The target is a polymer-forming cytoskeletal protein from a Tissierellia bacterium, possibly a single domain of it: MARYKNEYTTRNIDSLTGENIRIIGKVEGTGNLRIDGYIEGDIDYKGDVVISETGRVKGNISCSNITISGVVEGNVNATGKLVIMETGKLTGDVEVFNIVINDNGFFHGTCKMRANKPLENEASEESFS

The starting binder is a nanobody (VHH): QVQLQESGGGLVQAGGSLRLSCAASERTFSRLLAGWFRQAPGREREFLAQISSKGTLKYYAESVKDRTTISRDNAKNTVYLEMNNLNADDTGIYFCAAAYGVTVLTPGADAYWGQGTQVTVSS

In silico complex, binder last:
């Protein structure tokens, strides 16, 4: 089944859509989150986060997996994978299981890699056993 | 047309907690972004928190993020606000709001608004 919106890689996507959206405060939740606008504050999301090309975050992000095509200034704590796409820019320190930086992707900071691969039971939470 | 009614206000001692409810008149409320604002005497209406229609995405104002929880029960057409460690600056009228088609509630939003419930924090 193909869903027109956001490819069909995820089942439950909350969106902070609109390039003109500005949020100043804390964002938290479960499921999967796509950010197209500006957030200043911390993001604590149980699930995957996508920063689109128009997305900008100034603050710290805690999540499962994260893909960055826009700009992030702050630290990232992902239990799984961080992918910085060719348009992505991340300035800050990261703690992740895997990191991928595509050609022309920008990363400035330190990376601490987790020793153990997370186990997948569901989309919004990872565990090791 | 959705009508919103807040309840749970009143007198609370400093350091205590409040628990507010906002009941909606229509089942279509489950499709709306919902949130809470407050207005202290002589001040402008202040955003506190909002929750997505499915309850999965929550956004809190920086000033209250550490002591505030928003939740909803769509089967009861109700949104809740819990706030702990109250102080005198929390005194004011608390308003529920709900809207279609927006990502963020604002004080001037084209939204449904409740009449408000008074919360007074005493020392």
């Amino acid at each position: 089944m193909a869903r027109y919106k956001n490819e069909y890689t995820t089942r439950n996507i909350d969106s902070l859509t609109g390039e003109n959206i500005r949020i100043i405060g804390k964002v938290e939740g479960t499921g999967n989150l796509r950010i197209d606008g500006y957030i200043e504050g911390d993001i604590d999301y149980k699930g995957d986060v996508v920063i689109s090309e128009t997305g900008r975050v100034k603050g710290n992000i805690s999540c499962s997996n994260i893909t960055i095509s826009g700009v992030v200034e702050g630290n990232v704590n992902a239990t799984g994978k961080l992918v910085i796409m060719e348009t992505g820019k991340l300035t800050g320190d990261v703690e992740v299981f895997n990191i991928v930086i595509n050609d022309n992707g920008f990363f400035h900071g330190t990376c601490k890699m987790r020793a153990n691969k997370p186990l997948e039971n569901e989309a919004s939470e990872e565990s090791f056993s | 047309q959705v009508q919103l009614q807040e309840s749970g206000g009143g007198l609370v001692q400093a350091g205590g907690s409040l628990r507010l409810s906002c009941a909606a008149s229509e089942r279509t409320f489950s499709r709306l972004l919902a949130g809470w604002f407050r207005q202290a005497p002589g001040r402008e209406r202040e955003f506190l928190a909002q929750i997505s229609s499915k309850g999965t995405l929550k956004y809190y104002a920086e000033s209250v993020k550490d002591r505030t929880t928003i939740s909803r029960d769509n089967a009861k057409n109700t949104v809740y606000l819990e706030m702990n460690n109250l102080n005198a600056d929390d005194t004011g009228i608390y308003f529920c709001a709900a809207a279609y088609g927006v990502t963020v509630l604002t004080p001037g939003a084209d939204a449904y608004w409740g009449q408000g419930t008074q919360v007074t924090v005493s020392s």

Residues are numbered sequentially along each chain, not by an antibody scheme. Those cited here up to 45 belong to the target, and those from 52 upward to the binder. All structures and changes in binding are computed predictions, not measurements.

The site consists mostly of target strands. Binder CDR2 residues T56 and K58, with framework Y60, pair backbone to backbone with target T30, E28 and K26, respectively. The side chains of binder L57 and Y59 in CDR2, and T103 and V104 in CDR3, meet a nonpolar patch that includes target L16, I21, I23 and Y45, with acidic D14 nearby. Each step modifies the template, meaning the best design so far.

## Step 1: T103I

Binder T103 rests against target L16 and I21. What does the substitution T103I do?

It is predicted to destabilize the complex. I103 keeps L16 but trades I21 for T17. The extra nonpolar bulk may fit poorly, or the hydroxyl may be missed. The starting design remains the template.

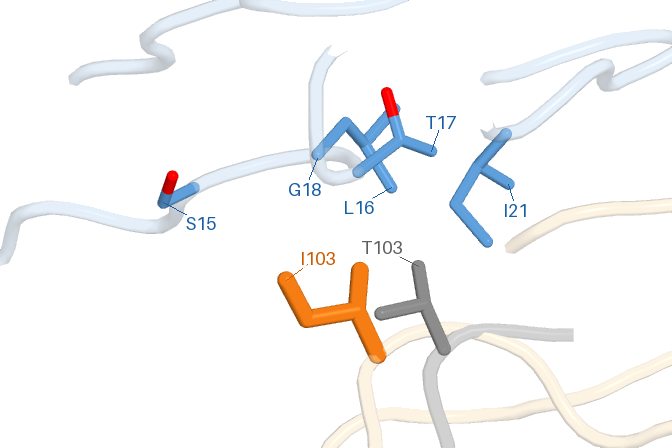
T103I near target L16, T17 and I21, with the old side chain gray, the new one orange and target residues blue. Each close-up shows one of several predicted models, with close polar atoms joined by dashes; the description keeps to bonds found in a majority of the models.

## Step 2: L57G/Y59R

Binder L57 contacts target D14, L16 and Y45, while Y59 lies on I23 and G25 and hydrogen-bonds to the I24 backbone. How does L57G/Y59R compare?

Predicted binding is much weaker, and no reliable pose emerges. Glycine removes a side chain and arginine brings charge to a nonpolar surface, so either could be responsible.

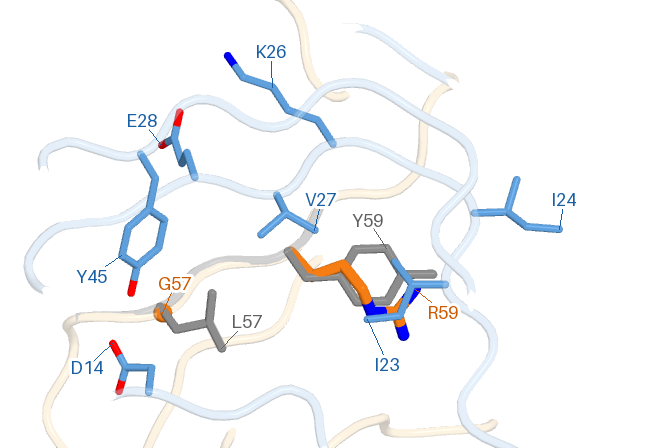
L57G/Y59R overlaid on the template pose, near target I23, I24 and Y45.

## Step 3: T56N/Y59W

Binder T56 hydrogen-bonds to target D14 and pairs with the T30 backbone, and Y59 covers I23 and G25. What follows from T56N/Y59W?

The pair comes out ahead in the prediction and becomes the template. N56 keeps threonine's bonds and adds one to the T30 backbone. W59 retains tyrosine's contacts, including the bond to I24, and now packs against that residue too. These gains plausibly outweigh the loss of packing between L57 and D14 and between T103 and L16, though neither substitution can be credited alone.

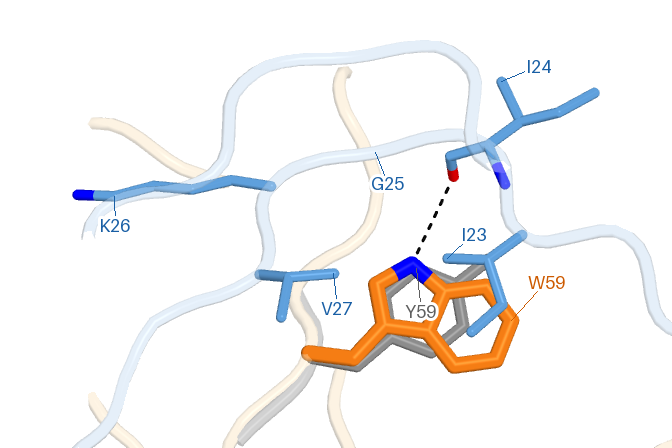
Y59W beside target I23, I24 and G25.

## Step 4: N56D/T103N/V104I

Binder N56 bonds to target D14 and T30, T103 grazes S15, T17 and I21, and V104 sits on I21 and I23. Where does N56D/T103N/V104I land?

It falls far behind in the prediction, without a dependable pose. Repulsion between D56 and target D14 is one candidate cause, but the CDR3 changes may also contribute.

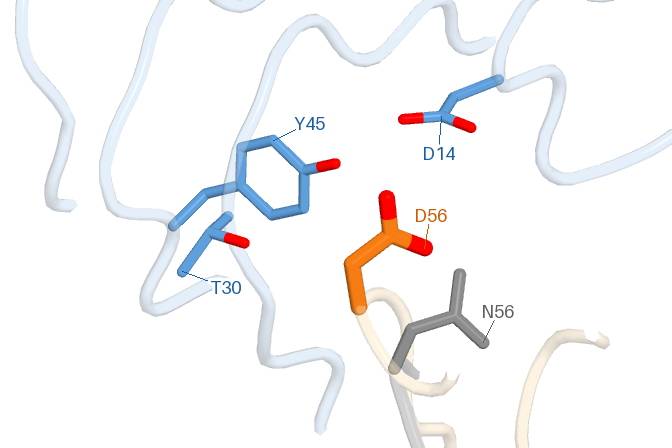
N56D with target D14, T30 and Y45.

## Step 5: K54E/W59E

Binder K54 only brushes target D14, whereas W59 lies across I23, I24 and G25. What is the effect of K54E/W59E?

The combination is predicted to be strongly deleterious, and its placement is uncertain. Glutamate probably makes a poor replacement for a broad ring over I23, and E54 may repel D14.

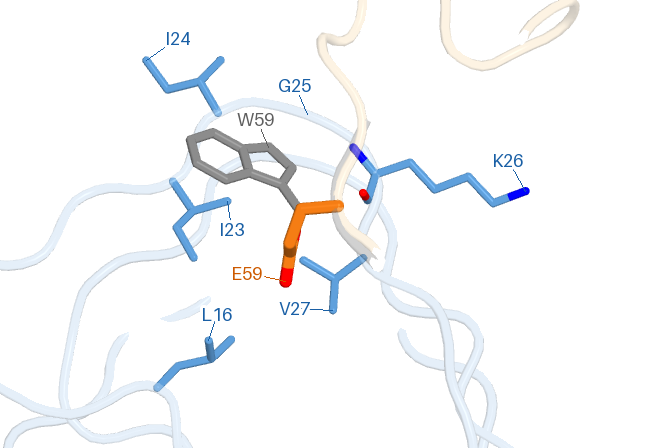
W59E overlaid on the template pose, near target I23, I24 and G25.

## Step 6: L57H/K58H/W59I

Binder L57 touches target L16 and L33, K58 pairs with the E28 backbone, and W59 spans I23 to G25. How does L57H/K58H/W59I perform?

It underperforms badly in silico. H57 hydrogen-bonds to Y45 but gives up leucine's packing. H58 keeps the backbone pairing and adds packing and a hydrogen bond with E28. I59 contacts I23 and V27 but loses the bond to I24. The new polar contacts apparently cannot repay what is lost at 57 and 59.

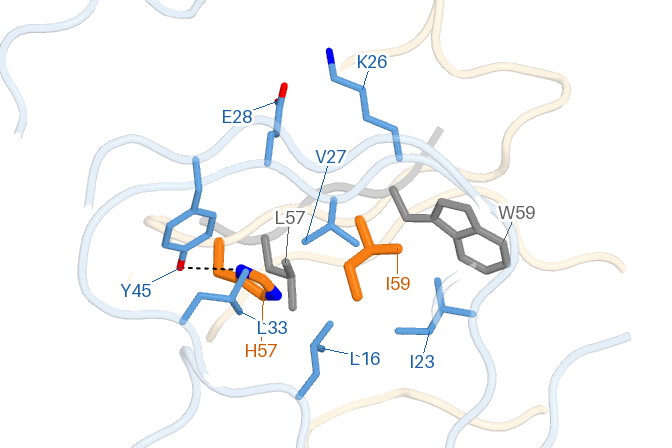
L57H/W59I among target I23, V27, L33 and Y45.

## Step 7: N56V/L57N/K58G

Binder N56 engages target D14 and T30, L57 meets L16 and L33, and K58 runs alongside E28. What happens with N56V/L57N/K58G?

This set is predicted to destabilize the complex severely, leaving no trustworthy pose. Valine's side chain cannot hydrogen-bond, asparagine is polar for a leucine-lined site, and glycine may loosen the strand. Their shares cannot be separated.

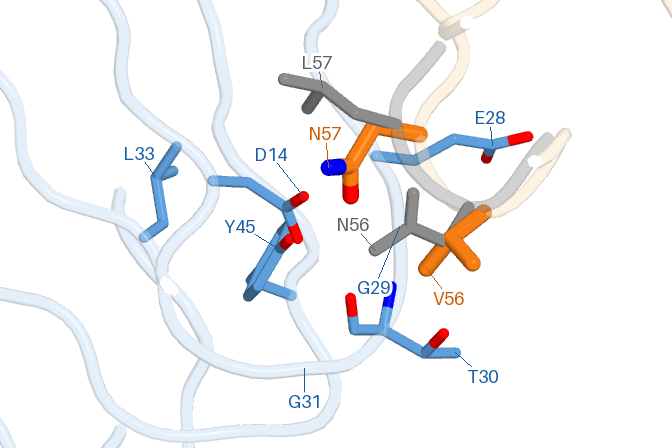
N56V/L57N overlaid on the template pose, near target D14, T30 and L33.

## Step 8: A99R

Binder A99, in CDR3, has no consistent contact with the target. What does A99R change?

Predicted binding is weaker. R99 makes no lasting contact either, although W59 shifts from target G25 to V27. The contacts do not explain the result, which may reflect an indirect effect on the loop.

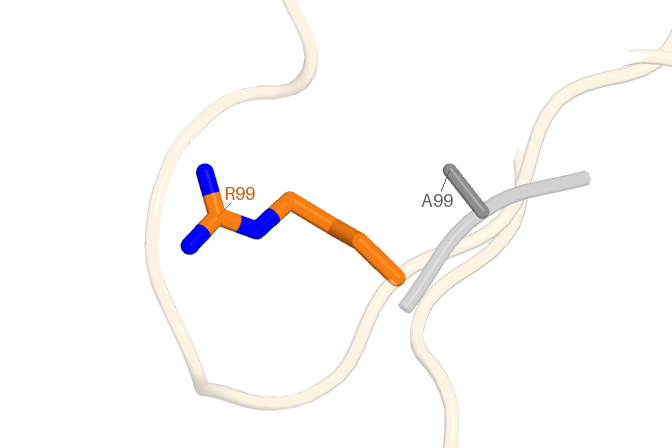
A99R, with no target residue close enough to show.

## Step 9: K54R/L57R/V104H

Binder K54 skims target D14, L57 lies against L16 and L33, and V104 against I21 and I23. How does K54R/L57R/V104H fare?

The variant comes out far behind in the prediction and cannot be placed with confidence. K54R preserves charge, so the likelier causes are the polar groups introduced at the nonpolar contacts of 57 and 104.

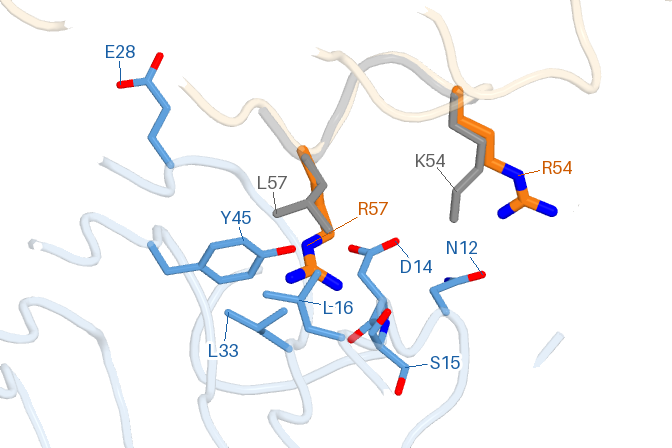
L57R/K54R overlaid on the template pose, near target D14, L16 and L33.

## Step 10: N56D

Binder N56 forms hydrogen bonds with target D14 and the T30 backbone. What does N56D do on its own?

It is predicted to be highly deleterious, with no convincing pose. Aspartate matches asparagine's size but lacks its side-chain donor and carries a negative charge, which presumably repels D14. This substitution alone could account for step 4, so that step says little about T103N or V104I.

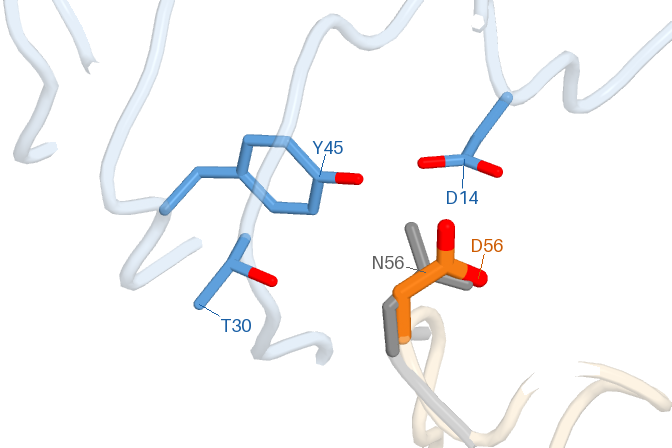
N56D overlaid on the template pose, near target D14, T30 and Y45.

## Step 11: N56H

The template again has binder N56 bonded to target D14 and T30. What about N56H?

The substitution is predicted to be neutral, and N56 stays. H56 retains only the backbone pairing with T30. Asparagine's side-chain bonds therefore seem replaceable, which points to charge as the main problem with aspartate.

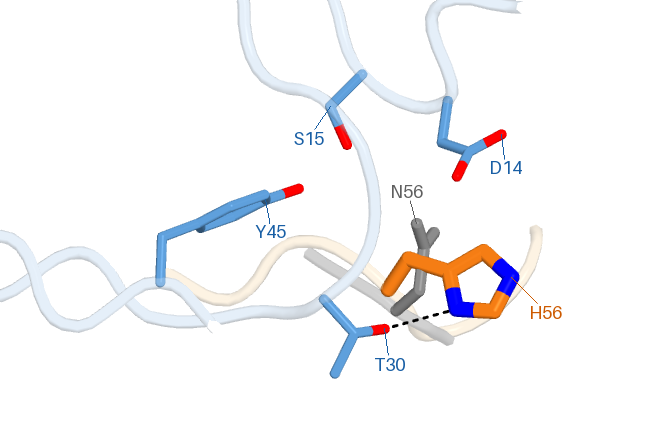
N56H near target D14 and T30.

## Step 12: L57F

Binder L57 nestles against target L16 and L33. What is the result of L57F?

It is predicted to stabilize the complex and is carried forward. F57 keeps both partners and also reaches I23, V27 and Y45, suggesting that the ring fills nonpolar space that leucine leaves open. Next door, N56 gains a backbone hydrogen bond to Y45 and loses its additional bond to the T30 backbone.

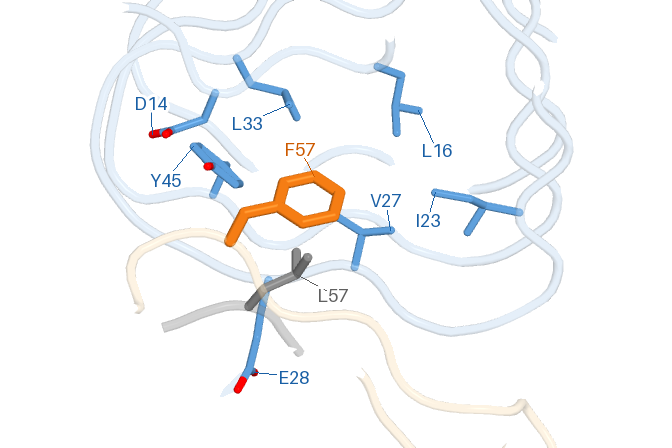
L57F among target L16, I23, V27, L33 and Y45.

## Step 13: S52N/T106S/D110Y

Binder S52 in CDR2, and T106 and D110 in CDR3, make no persistent target contacts. How does S52N/T106S/D110Y compare?

It outperforms the template in silico and replaces it. S106 just grazes target I21, while N52 and Y110 have no regular partners. Elsewhere, N56 recovers its additional bond to T30, T103 packs against S15, V104 settles on I23, and W59 leaves G25. The benefit may come from repositioned loops, but it cannot be assigned to any one substitution.

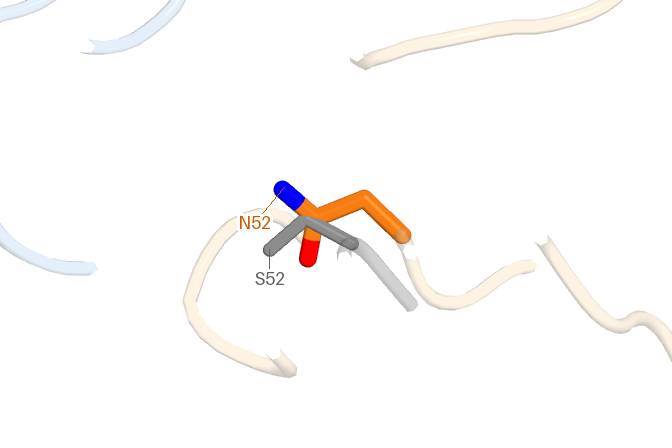
S52N, with no target residue near enough to draw.

## Step 14: F57N/V104Y

Binder F57 now contacts target T17, I23, V27, L33 and Y45, and V104 contacts T17, I21 and I23. What does F57N/V104Y bring?

Predicted binding is far weaker, and the pose is unresolved. Asparagine probably leaves the nonpolar pocket underfilled, and tyrosine may be too large for valine's place.

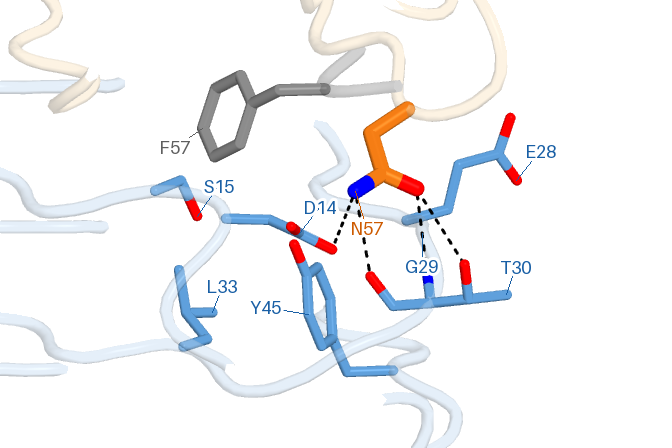
F57N near target L33 and Y45.

## Step 15: F57I/K58M/V104D

Binder F57 occupies the pocket around target L33, K58 pairs with and leans on E28, and V104 covers T17, I21 and I23. Where does F57I/K58M/V104D stand?

It trails by a wide margin in the prediction. I57 retains only Y45, M58 reproduces lysine's contacts, and D104 merely brushes R22. Binder K54 gains a salt bridge to D14, but N56 loses its bond to Y45 and T103 its packing on S15. Lost nonpolar contact at 57 and 104 is the likely cause.

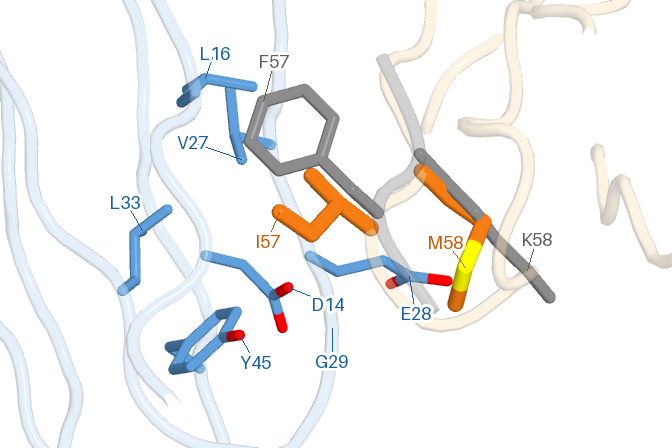
F57I/K58M near target V27, E28, L33 and Y45.

## Step 16: N56D/T103L

Binder N56 bonds to target T30 and Y45, while T103 rests on S15 and bonds to the L16 backbone. What is the effect of N56D/T103L?

The pair is predicted to destabilize the complex greatly. The pose shifts, and D56 keeps only the bonds made by its own backbone. L103 abandons threonine's contacts for I21 and I23, V104 loses I23, and binder L105 meets I21. Aspartate is suspect after step 10, though leucine may also displace V104.

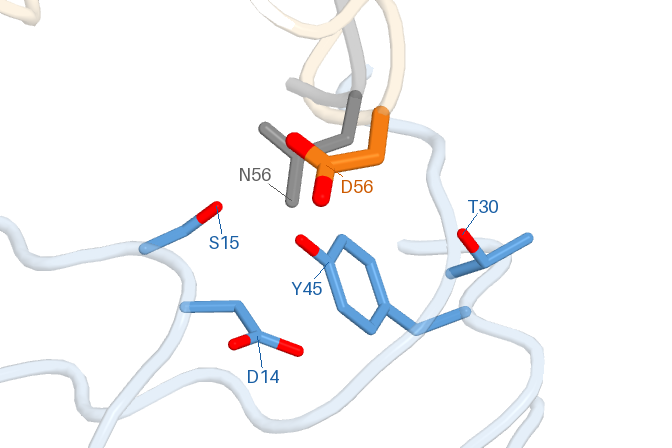
N56D beside target D14, T30 and Y45.

## Step 17: N56T/F57L

Binder N56 links to target T30 and Y45, and F57 touches T17, I23, V27, L33 and Y45. How does N56T/F57L, which restores the starting residues, perform?

It underperforms heavily in silico. T56 bonds to D14 and keeps the T30 pairing, but loses the other T30 bond and the one to Y45. L57 contacts D14, L33 and Y45 without reaching T17, I23 or V27, and W59 regains G25. Given step 12, losing the ring probably explains part of the drop.

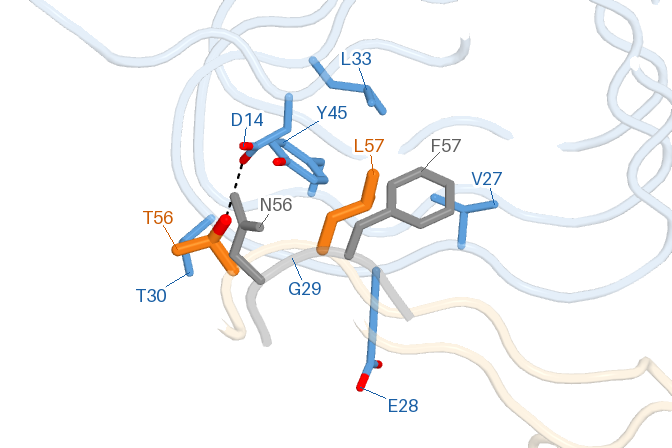
F57L/N56T near target D14, V27, T30, L33 and Y45.

## The resulting design

The best design overall comes from step 13 and carries S52N/T56N/L57F/Y59W/T106S/D110Y. Its predicted binding is much stronger than that of the starting nanobody, and its interface is modelled with confidence.

Its sequence is: QVQLQESGGGLVQAGGSLRLSCAASERTFSRLLAGWFRQAPGREREFLAQINSKGNFKWYAESVKDRTTISRDNAKNTVYLEMNNLNADDTGIYFCAAAYGVTVLSPGAYAYWGQGTQVTVSS

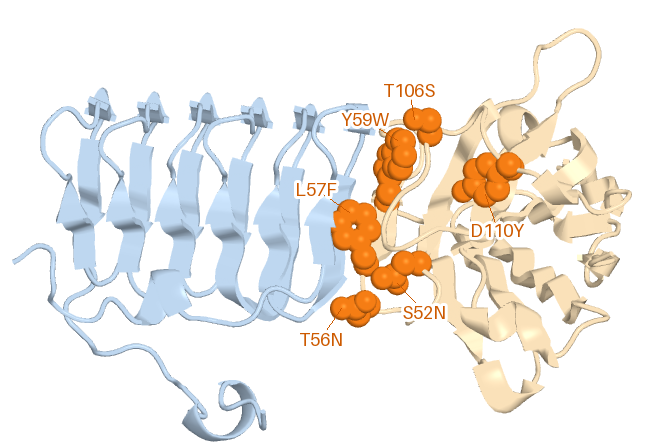
The final complex, with the target pale blue, the binder pale orange and the side chains that differ from the start as orange spheres.

## What this target wants

The predictions favor a binder strand whose positions 56, 58 and 60 pair with the backbone of target T30, E28 and K26, with framework K65 also resting on K26. Position 57 does best with phenylalanine, a large nonpolar ring that reaches target I23, V27, L33 and Y45. Position 59 appears to need an aromatic residue that covers I23 and bonds to the I24 backbone, although tryptophan's advantage over tyrosine is never isolated. Position 56 suits an uncharged polar residue such as asparagine or histidine.

In CDR3, the predictions favor keeping threonine at 103, beside target S15 and L16, and a compact nonpolar valine at 104, over I21 and I23. The evidence for 104 comes only from combined substitutions.

The clearest things to avoid are aspartate at 56, near target D14, and, less severely, isoleucine at 103 and arginine at 99. Every combination that puts a small, polar or charged residue at 57, or removes the ring at 59, falls far behind in the prediction, even when it gains a hydrogen bond or salt bridge.